The binder covered a patch on a copper chaperone where a glutamate-rich helix lay beside an exposed β-strand, with a second helix at the rim. This surface offered negative charges, small nonpolar areas and backbone groups available for hydrogen bonding.

Target sequence: MPTITTLGVPGMTCSHCVSSVTEELEHVEGVERISVELRNGGVSEVTILSHEPLDEAALRAAVTEAGYETETVDVDAEGLATQSKEQHQQREEFYRDGEA

Starting binder, a nanobody: EVQLVESGGGVVQPGGSLRLSCAASGFTISDHLMYWYRQAAGIERELIASILRKGRPYYVKSVKGRFTISRDNSENTMYLQMNSLRAEDTGLYYCAKRDDPGYTGNIVTVDNEFYWGQGTLVTVSS

Backbone model:
Amino acid sequence: MPTITTLGVPGMTCSHCVSSVTEELEHVEGVERISVELRNGGVSEVTILSHEPLDEAALRAAVTEAGYETETVDVDAEGLATQSKEQHQQREEFYRDGEA
Amino acid sequence: EVQLVESGGGVVQPGGSLRLSCAASGFTISDHLMYWYRQAAGIERELIASILRKGRPYYVKSVKGRFTISRDNSENTMYLQMNSLRAEDTGLYYCAKRDDPGYTGNIVTVDNEFYWGQGTLVTVSS
Repeated sequence: MPTITTLGVPGMTCSHCVSSVTEELEHVEGVERISVELRNGGVSEVTILSHEPLDEAALRAAVTEAGYETETVDVDAEGLATQSKEQHQQREEFYRDGEA
Repeated sequence: EVQLVESGGGVVQPGGSLRLSCAASGFTISDHLMYWYRQAAGIERELIASILRKGRPYYVKSVKGRFTISRDNSENTMYLQMNSLRAEDTGLYYCAKRDDPGYTGNIVTVDNEFYWGQGTLVTVSS
């Protein structure tokens, strides 16, 4: 079952900040796709797609290594199947790319 | 255009050493997370090492302590020093770079698409 993990990360202000966070997350076992909605001055939303549930401690450690804190974590192992057609289509496309 | 060219592979005895090179063009190697993968016959490519933009290395357990990833930014080249080679290290070795992030408004997306070199063959046999 695909898993979507959403992290709330305060304090990111620019693309350099985002790239620092994504670079550290790319090393966590099982991470397939990362999407960051940057909310300058607020809590940015980091969404991570994986085939299996991820190690939350590893995700928090990656964010800390990048210089930020993880304020919230939300894990949805089945949410994509019941969400909008747009999210469902993105998930299917995402898995095809991840087989490389 | 992004291009990666591996070299330095060859035939060595168990316990031997090789140094692989990955010459990059079309981008600046130090601006990107860079990877080494290997592929033994009949199995999928596996990540073995990576180096972050700031130079921090990562190694999988099977090669940690035996392999060293490095780069020479003036030559735009990444290296993999392989020591204490074992028969199970035999395979085709690739360097890789992930595709650049996508930007749409305030959203940044990192996908799972890579640029690969053609690979360089390492054979460890008696």

All structures and binding effects described here were predicted by computation; none was measured. Numbering runs sequentially along each chain, not by an antibody scheme.

The nanobody's first two binding loops, CDR1 and CDR2, met the target helix around Glu23, Glu26 and His27, while CDR3 ran along the strand. Each trial was compared with the incumbent, the best design up to that point.

Trial 1 made the substitution D111Y in CDR3, where Asp111 only grazed the target's Glu32 and Arg33. Predicted affinity was higher, and the variant became the incumbent. The tyrosine made equally little contact, but binder Arg98 gained a hydrogen bond to the backbone of target Glu32, and binder Val110 settled against target Ile34. Binder Tyr35 lost its hydrogen bond to target Glu26. The benefit may have been indirect, or come from removing a negative charge near an acidic surface.

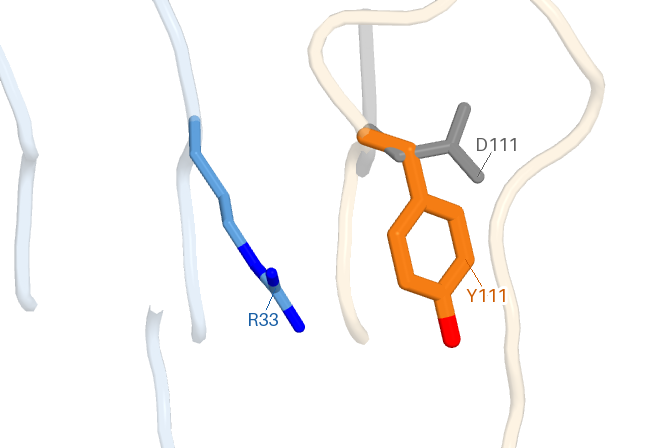
D111Y beside target Arg33, with the old side chain in gray, the new one in orange and the target in blue. Only one of the repeated predictions is pictured each time, with dashes for its possible hydrogen bonds; only those that persist from model to model count as bonds in the text.

Trial 2 tested N106M. In CDR3, Asn106 hydrogen-bonded to the backbone of target Leu38 through both its backbone and its side chain. The predicted effect was strongly negative. Methionine kept only the backbone pairing, and although some contacts formed elsewhere, losing the amide's hydrogen bond probably mattered more.

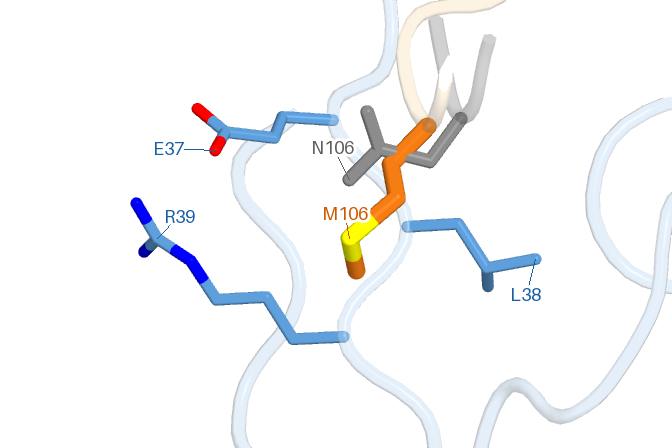
N106M with target Glu37, Leu38 and Arg39.

Trial 3 introduced R53T in CDR2. Arg53 hydrogen-bonded to target Ser19 and engaged target Glu23 through packing, a salt bridge and a backbone hydrogen bond. Predicted affinity rose, so Thr53 joined Tyr111 in the incumbent. Threonine kept the backbone bond and made its own hydrogen bond to Glu23. Binder Tyr35 and Ser50 regained hydrogen bonds to target Glu26 and His27, respectively, while binder Arg98 lost some contacts. A short polar side chain may have let the nanobody sit better against the helix.

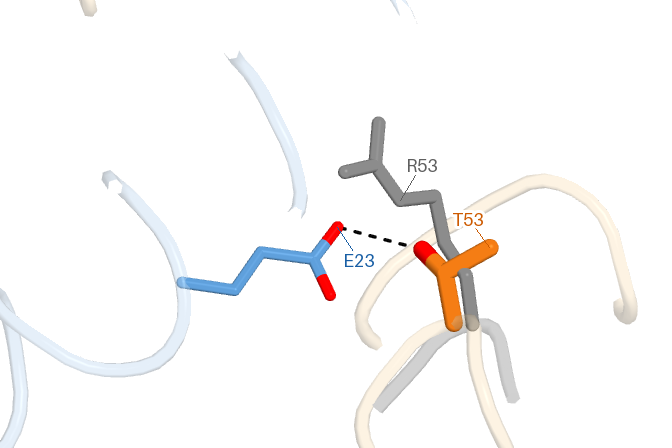
R53T near target Glu23, with the old binder laid onto the new pose.

Trial 4, T104Y, changed a CDR3 threonine that had no lasting contact with the target. Predicted affinity was essentially unchanged, and the substitution was not kept. Tyrosine found no steady partner either, and a new hydrogen bond from the backbone of binder Val108 to target Ser35 brought no evident benefit.

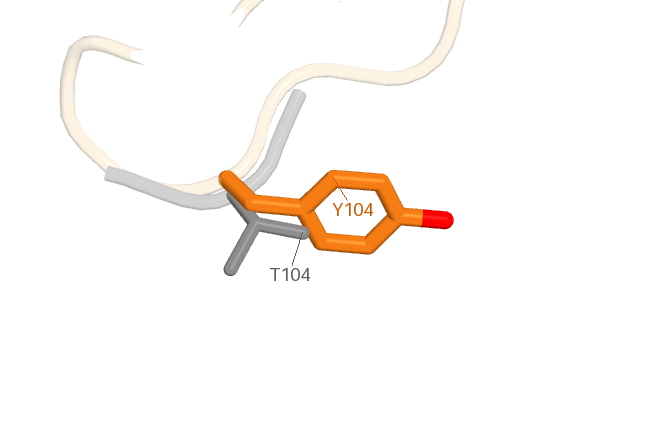
T104Y, with no target residue close enough to be drawn.

In trial 5, V108Q replaced a CDR3 valine that rested against target Val18 and paired its backbone with target Val36. The predicted effect was negative. Glutamine preserved both interactions and added a backbone hydrogen bond to target Ser35, so the contacts did not explain the loss. Possibly valine, being nonpolar and inclined to form strands, suited the site better.

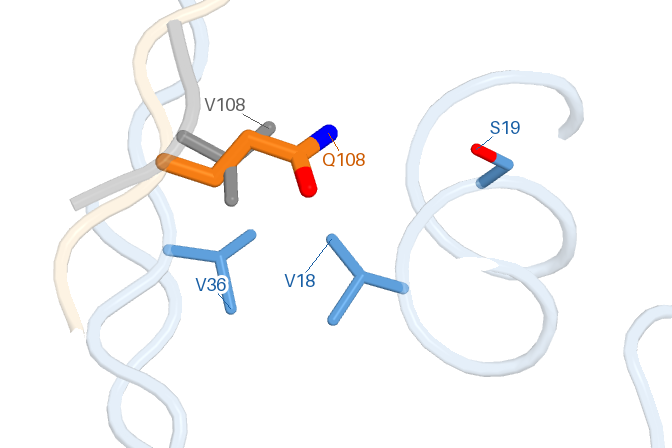
V108Q among target Val18, Ser19 and Val36.

Trial 6 made D99E at a CDR3 aspartate with no stable partner on the target. The predicted effect was neutral, and the incumbent stayed. Glutamate carried the same charge on a longer side chain and likewise made no steady contact.

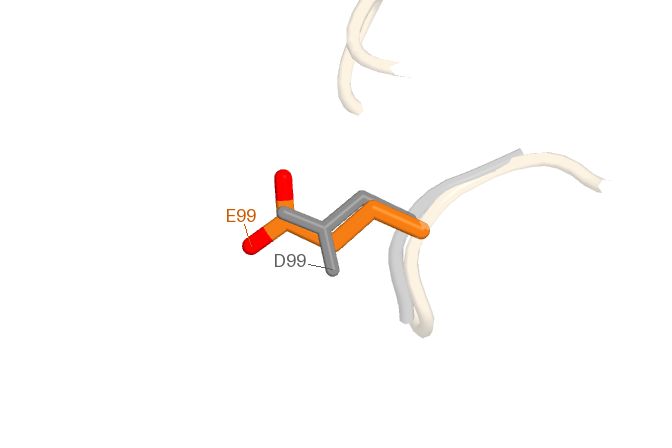
D99E, with no target residue near enough to show.

Trial 7 combined D99E, T109I and Y111R in CDR3. Asp99 had no steady contact, Thr109 brushed target Ile34 and Ser35, and Tyr111 now lightly touched target Arg96. Predicted affinity was higher, and all three substitutions entered the incumbent. Ile109 brushed the same residues, while Glu99 and Arg111 held no lasting contact, leaving the gain unexplained by contacts. Isoleucine's preference for strands or arginine's charge near an acidic target might have helped. D99E alone had been neutral, but neither of the others was isolated.

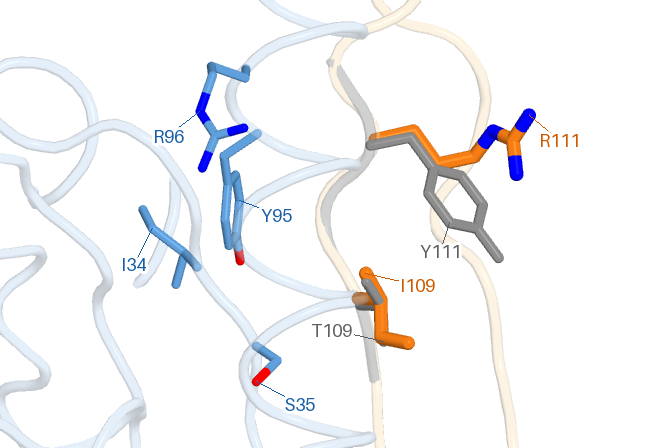
T109I and Y111R with target Ile34, Ser35, Tyr95 and Arg96.

Trial 8 tested V108P, at the valine that lay against target Val18 and paired with target Val36. Predicted affinity was far lower, and the variant could not be placed reliably on the target. Proline lacks a backbone NH and restricts the chain's shape, so it probably disrupted the strand pairing.

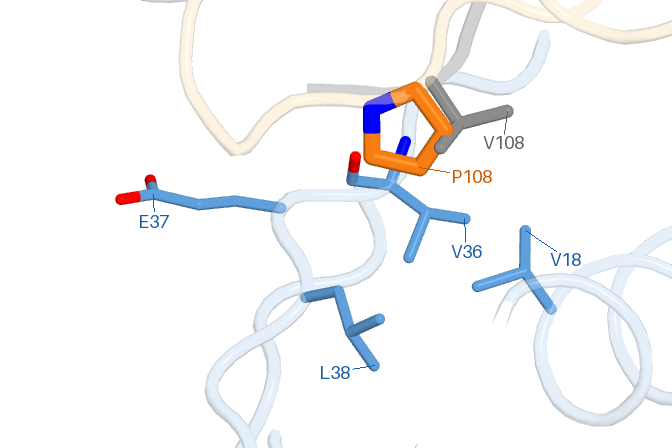
V108P with target Val18, Val36, Glu37 and Leu38.

Trial 9 brought together L33I, L52S and V108T. Leu33 in CDR1 contacted target Glu23, Glu26 and His27; Leu52 in CDR2 contacted target Glu23, Glu24 and His27; and Val108 met target Val18 and Val36. A large negative effect was predicted, with no dependable bound arrangement. Altering nonpolar contacts on both sides of the interface may have been too much, though no single substitution could be blamed.

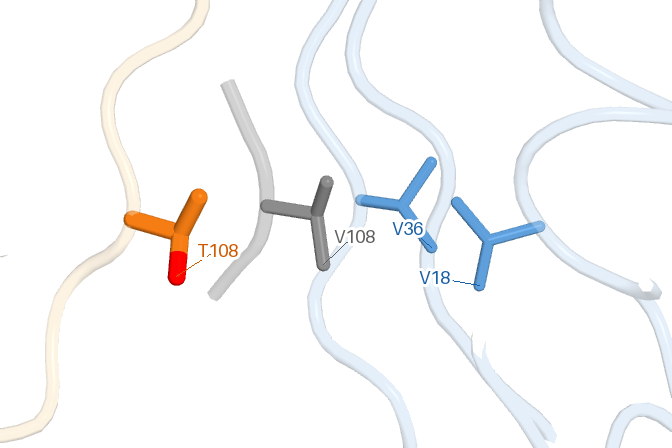
V108T near target Val18 and Val36, with the variant laid onto the earlier design's pose.

Trial 10 made Y58R, at a CDR2 tyrosine that leaned on target His27. Predicted affinity fell sharply, and the binder's position became uncertain. Arginine's charge might seem suited to an acidic target, but it apparently could not replace an aromatic ring against the histidine.

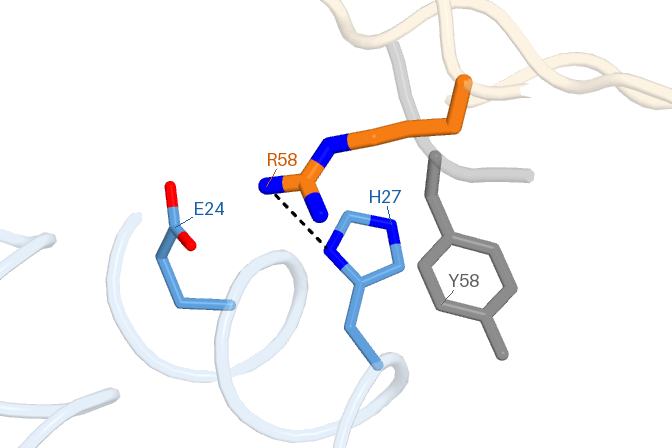
Y58R beside target Glu24 and His27.

In trial 11, N106Y replaced the asparagine whose side chain and backbone both bonded to target Leu38. Predicted affinity was lower. Tyrosine retained the backbone pairing and lay against target Glu37 but, like methionine, lost the side-chain hydrogen bond. Both results suggested that the small amide was worth more here than added bulk.

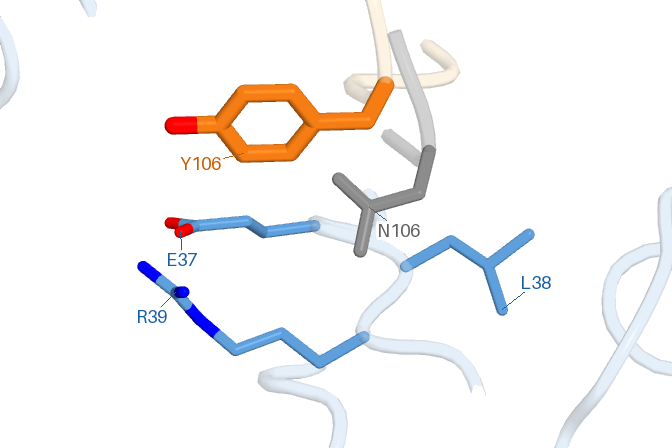
N106Y with target Glu37, Leu38 and Arg39.

Trial 12 combined R56Y, Y58L and N112A. In CDR2, Arg56 formed salt bridges with target Glu24 and Glu65, and Tyr58 contacted target His27; in CDR3, Asn112 skimmed target Glu32 and Arg33. The predicted effect was strongly negative, and no trustworthy complex emerged. Losing the charge pairs and the ring at position 58 was a plausible cause, but the contributions could not be separated.

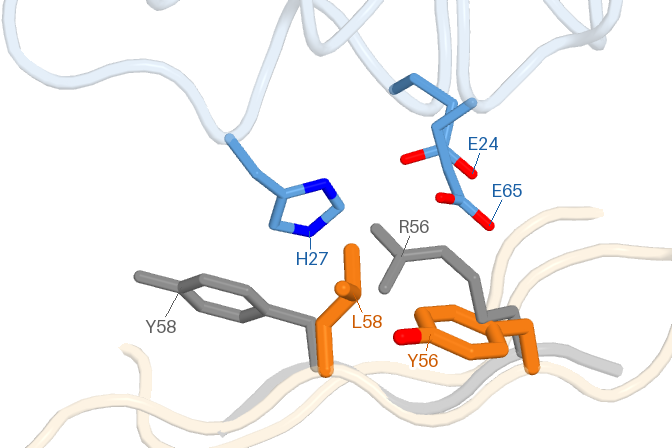
Y58L and R56Y near target Glu24, His27 and Glu65, with the variant laid onto the earlier design's pose.

Trial 13, Y58N, changed only the tyrosine resting on target His27. Predicted affinity was much lower, with no reliable binding orientation. Asparagine, like arginine, presumably could not supply the ring's broad contact surface.

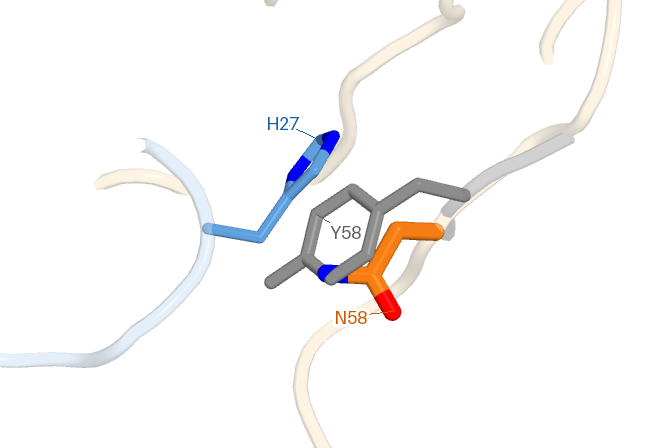
Y58N beside target His27.

Trial 14 introduced T53Y, where threonine hydrogen-bonded to target Glu23 through backbone and side chain. The predicted effect was large and negative. Tyrosine kept the backbone bond and reached target His16, but the side-chain bond disappeared, as did the salt bridges from binder Lys54 to target Glu24 and Glu65. The bulky ring may have displaced CDR2.

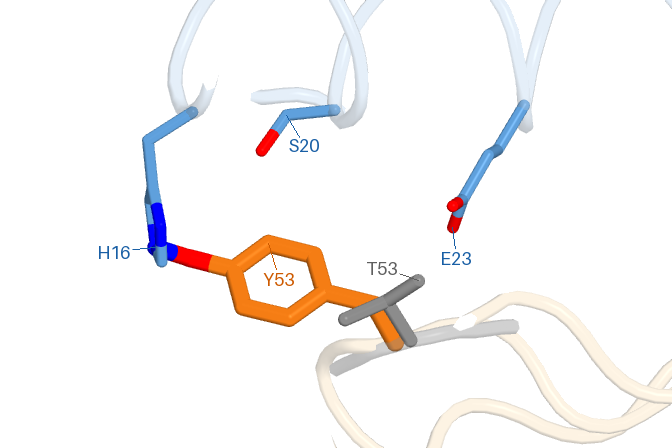
T53Y with target His16, Ser20 and Glu23.

Trial 15 tested V110I in CDR3. Val110 nestled against target Thr22 and Ile34 and paired with the Ile34 backbone. Predicted affinity stayed about level, so valine remained. Isoleucine reproduced these contacts, suggesting that the site tolerated an extra carbon without rewarding it.

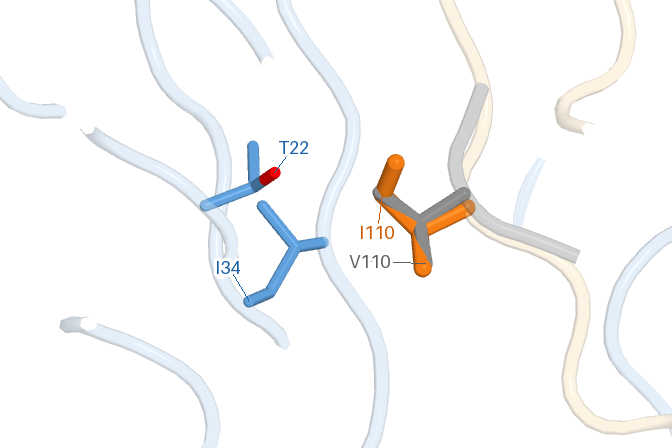
V110I with target Thr22 and Ile34.

Trial 16 made R98K, at the CDR3 arginine that formed a salt bridge with target Glu26. The predicted effect was negligible, and the incumbent stood. Lysine maintained the bridge amid small contact changes elsewhere, so either positive side chain appeared to serve.

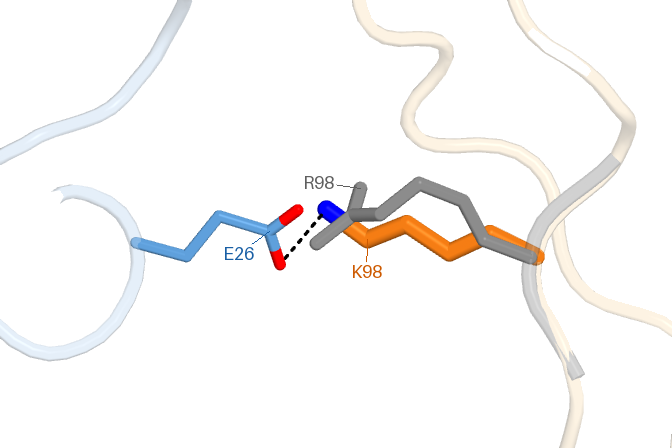
R98K beside target Glu26.

In trial 17, T53K replaced the threonine hydrogen-bonded to target Glu23. Predicted affinity was lower. Lysine bonded to target His16 and Ser19, lay against His16 and Glu23 and kept the backbone bond, but lacked threonine's side-chain bond to Glu23. With arginine and tyrosine also trailing threonine, a compact fit seemed to count for more than a longer reach.

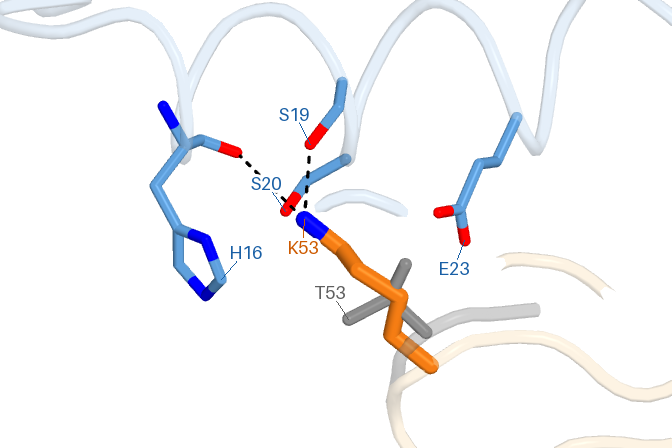
T53K with target His16, Ser19, Ser20 and Glu23.

The best design overall was the incumbent from trial 7. It differed from the start by R53T, D99E, T109I and D111R, and had a far higher predicted affinity and a confidently modelled interface.

Final sequence: EVQLVESGGGVVQPGGSLRLSCAASGFTISDHLMYWYRQAAGIERELIASILTKGRPYYVKSVKGRFTISRDNSENTMYLQMNSLRAEDTGLYYCAKREDPGYTGNIVIVRNEFYWGQGTLVTVSS

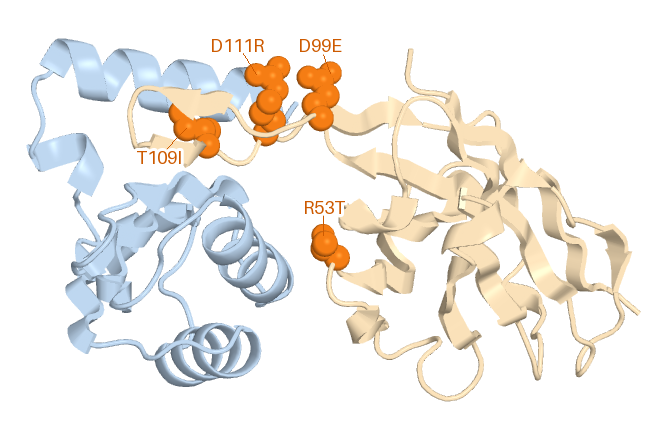
The whole final complex, with the target in pale blue, the binder in pale orange and the side chains that differ from the start as orange spheres.

Against the target's helices, the predictions favored a short hydrogen-bonding threonine at binder position 53 for Glu23, tyrosine at 58 for His27, and arginine or lysine at 98 for Glu26. The best design also retained Leu33 and Leu52 for packing, Tyr35 and Ser50 for hydrogen bonds, and Lys54 and Arg56 opposite target Glu24 and Glu65, although none of these was tested alone.

Along the target's strand, they favored a CDR3 able to pair backbone to backbone, with asparagine at 106, valine at 108, and valine or isoleucine at 110. Designs without aspartate at binder position 111 were also preferred. The changes to avoid, by these predictions, were long or bulky residues at 53, loss of the ring at 58, loss of the amide at 106, and glutamine or especially proline at 108.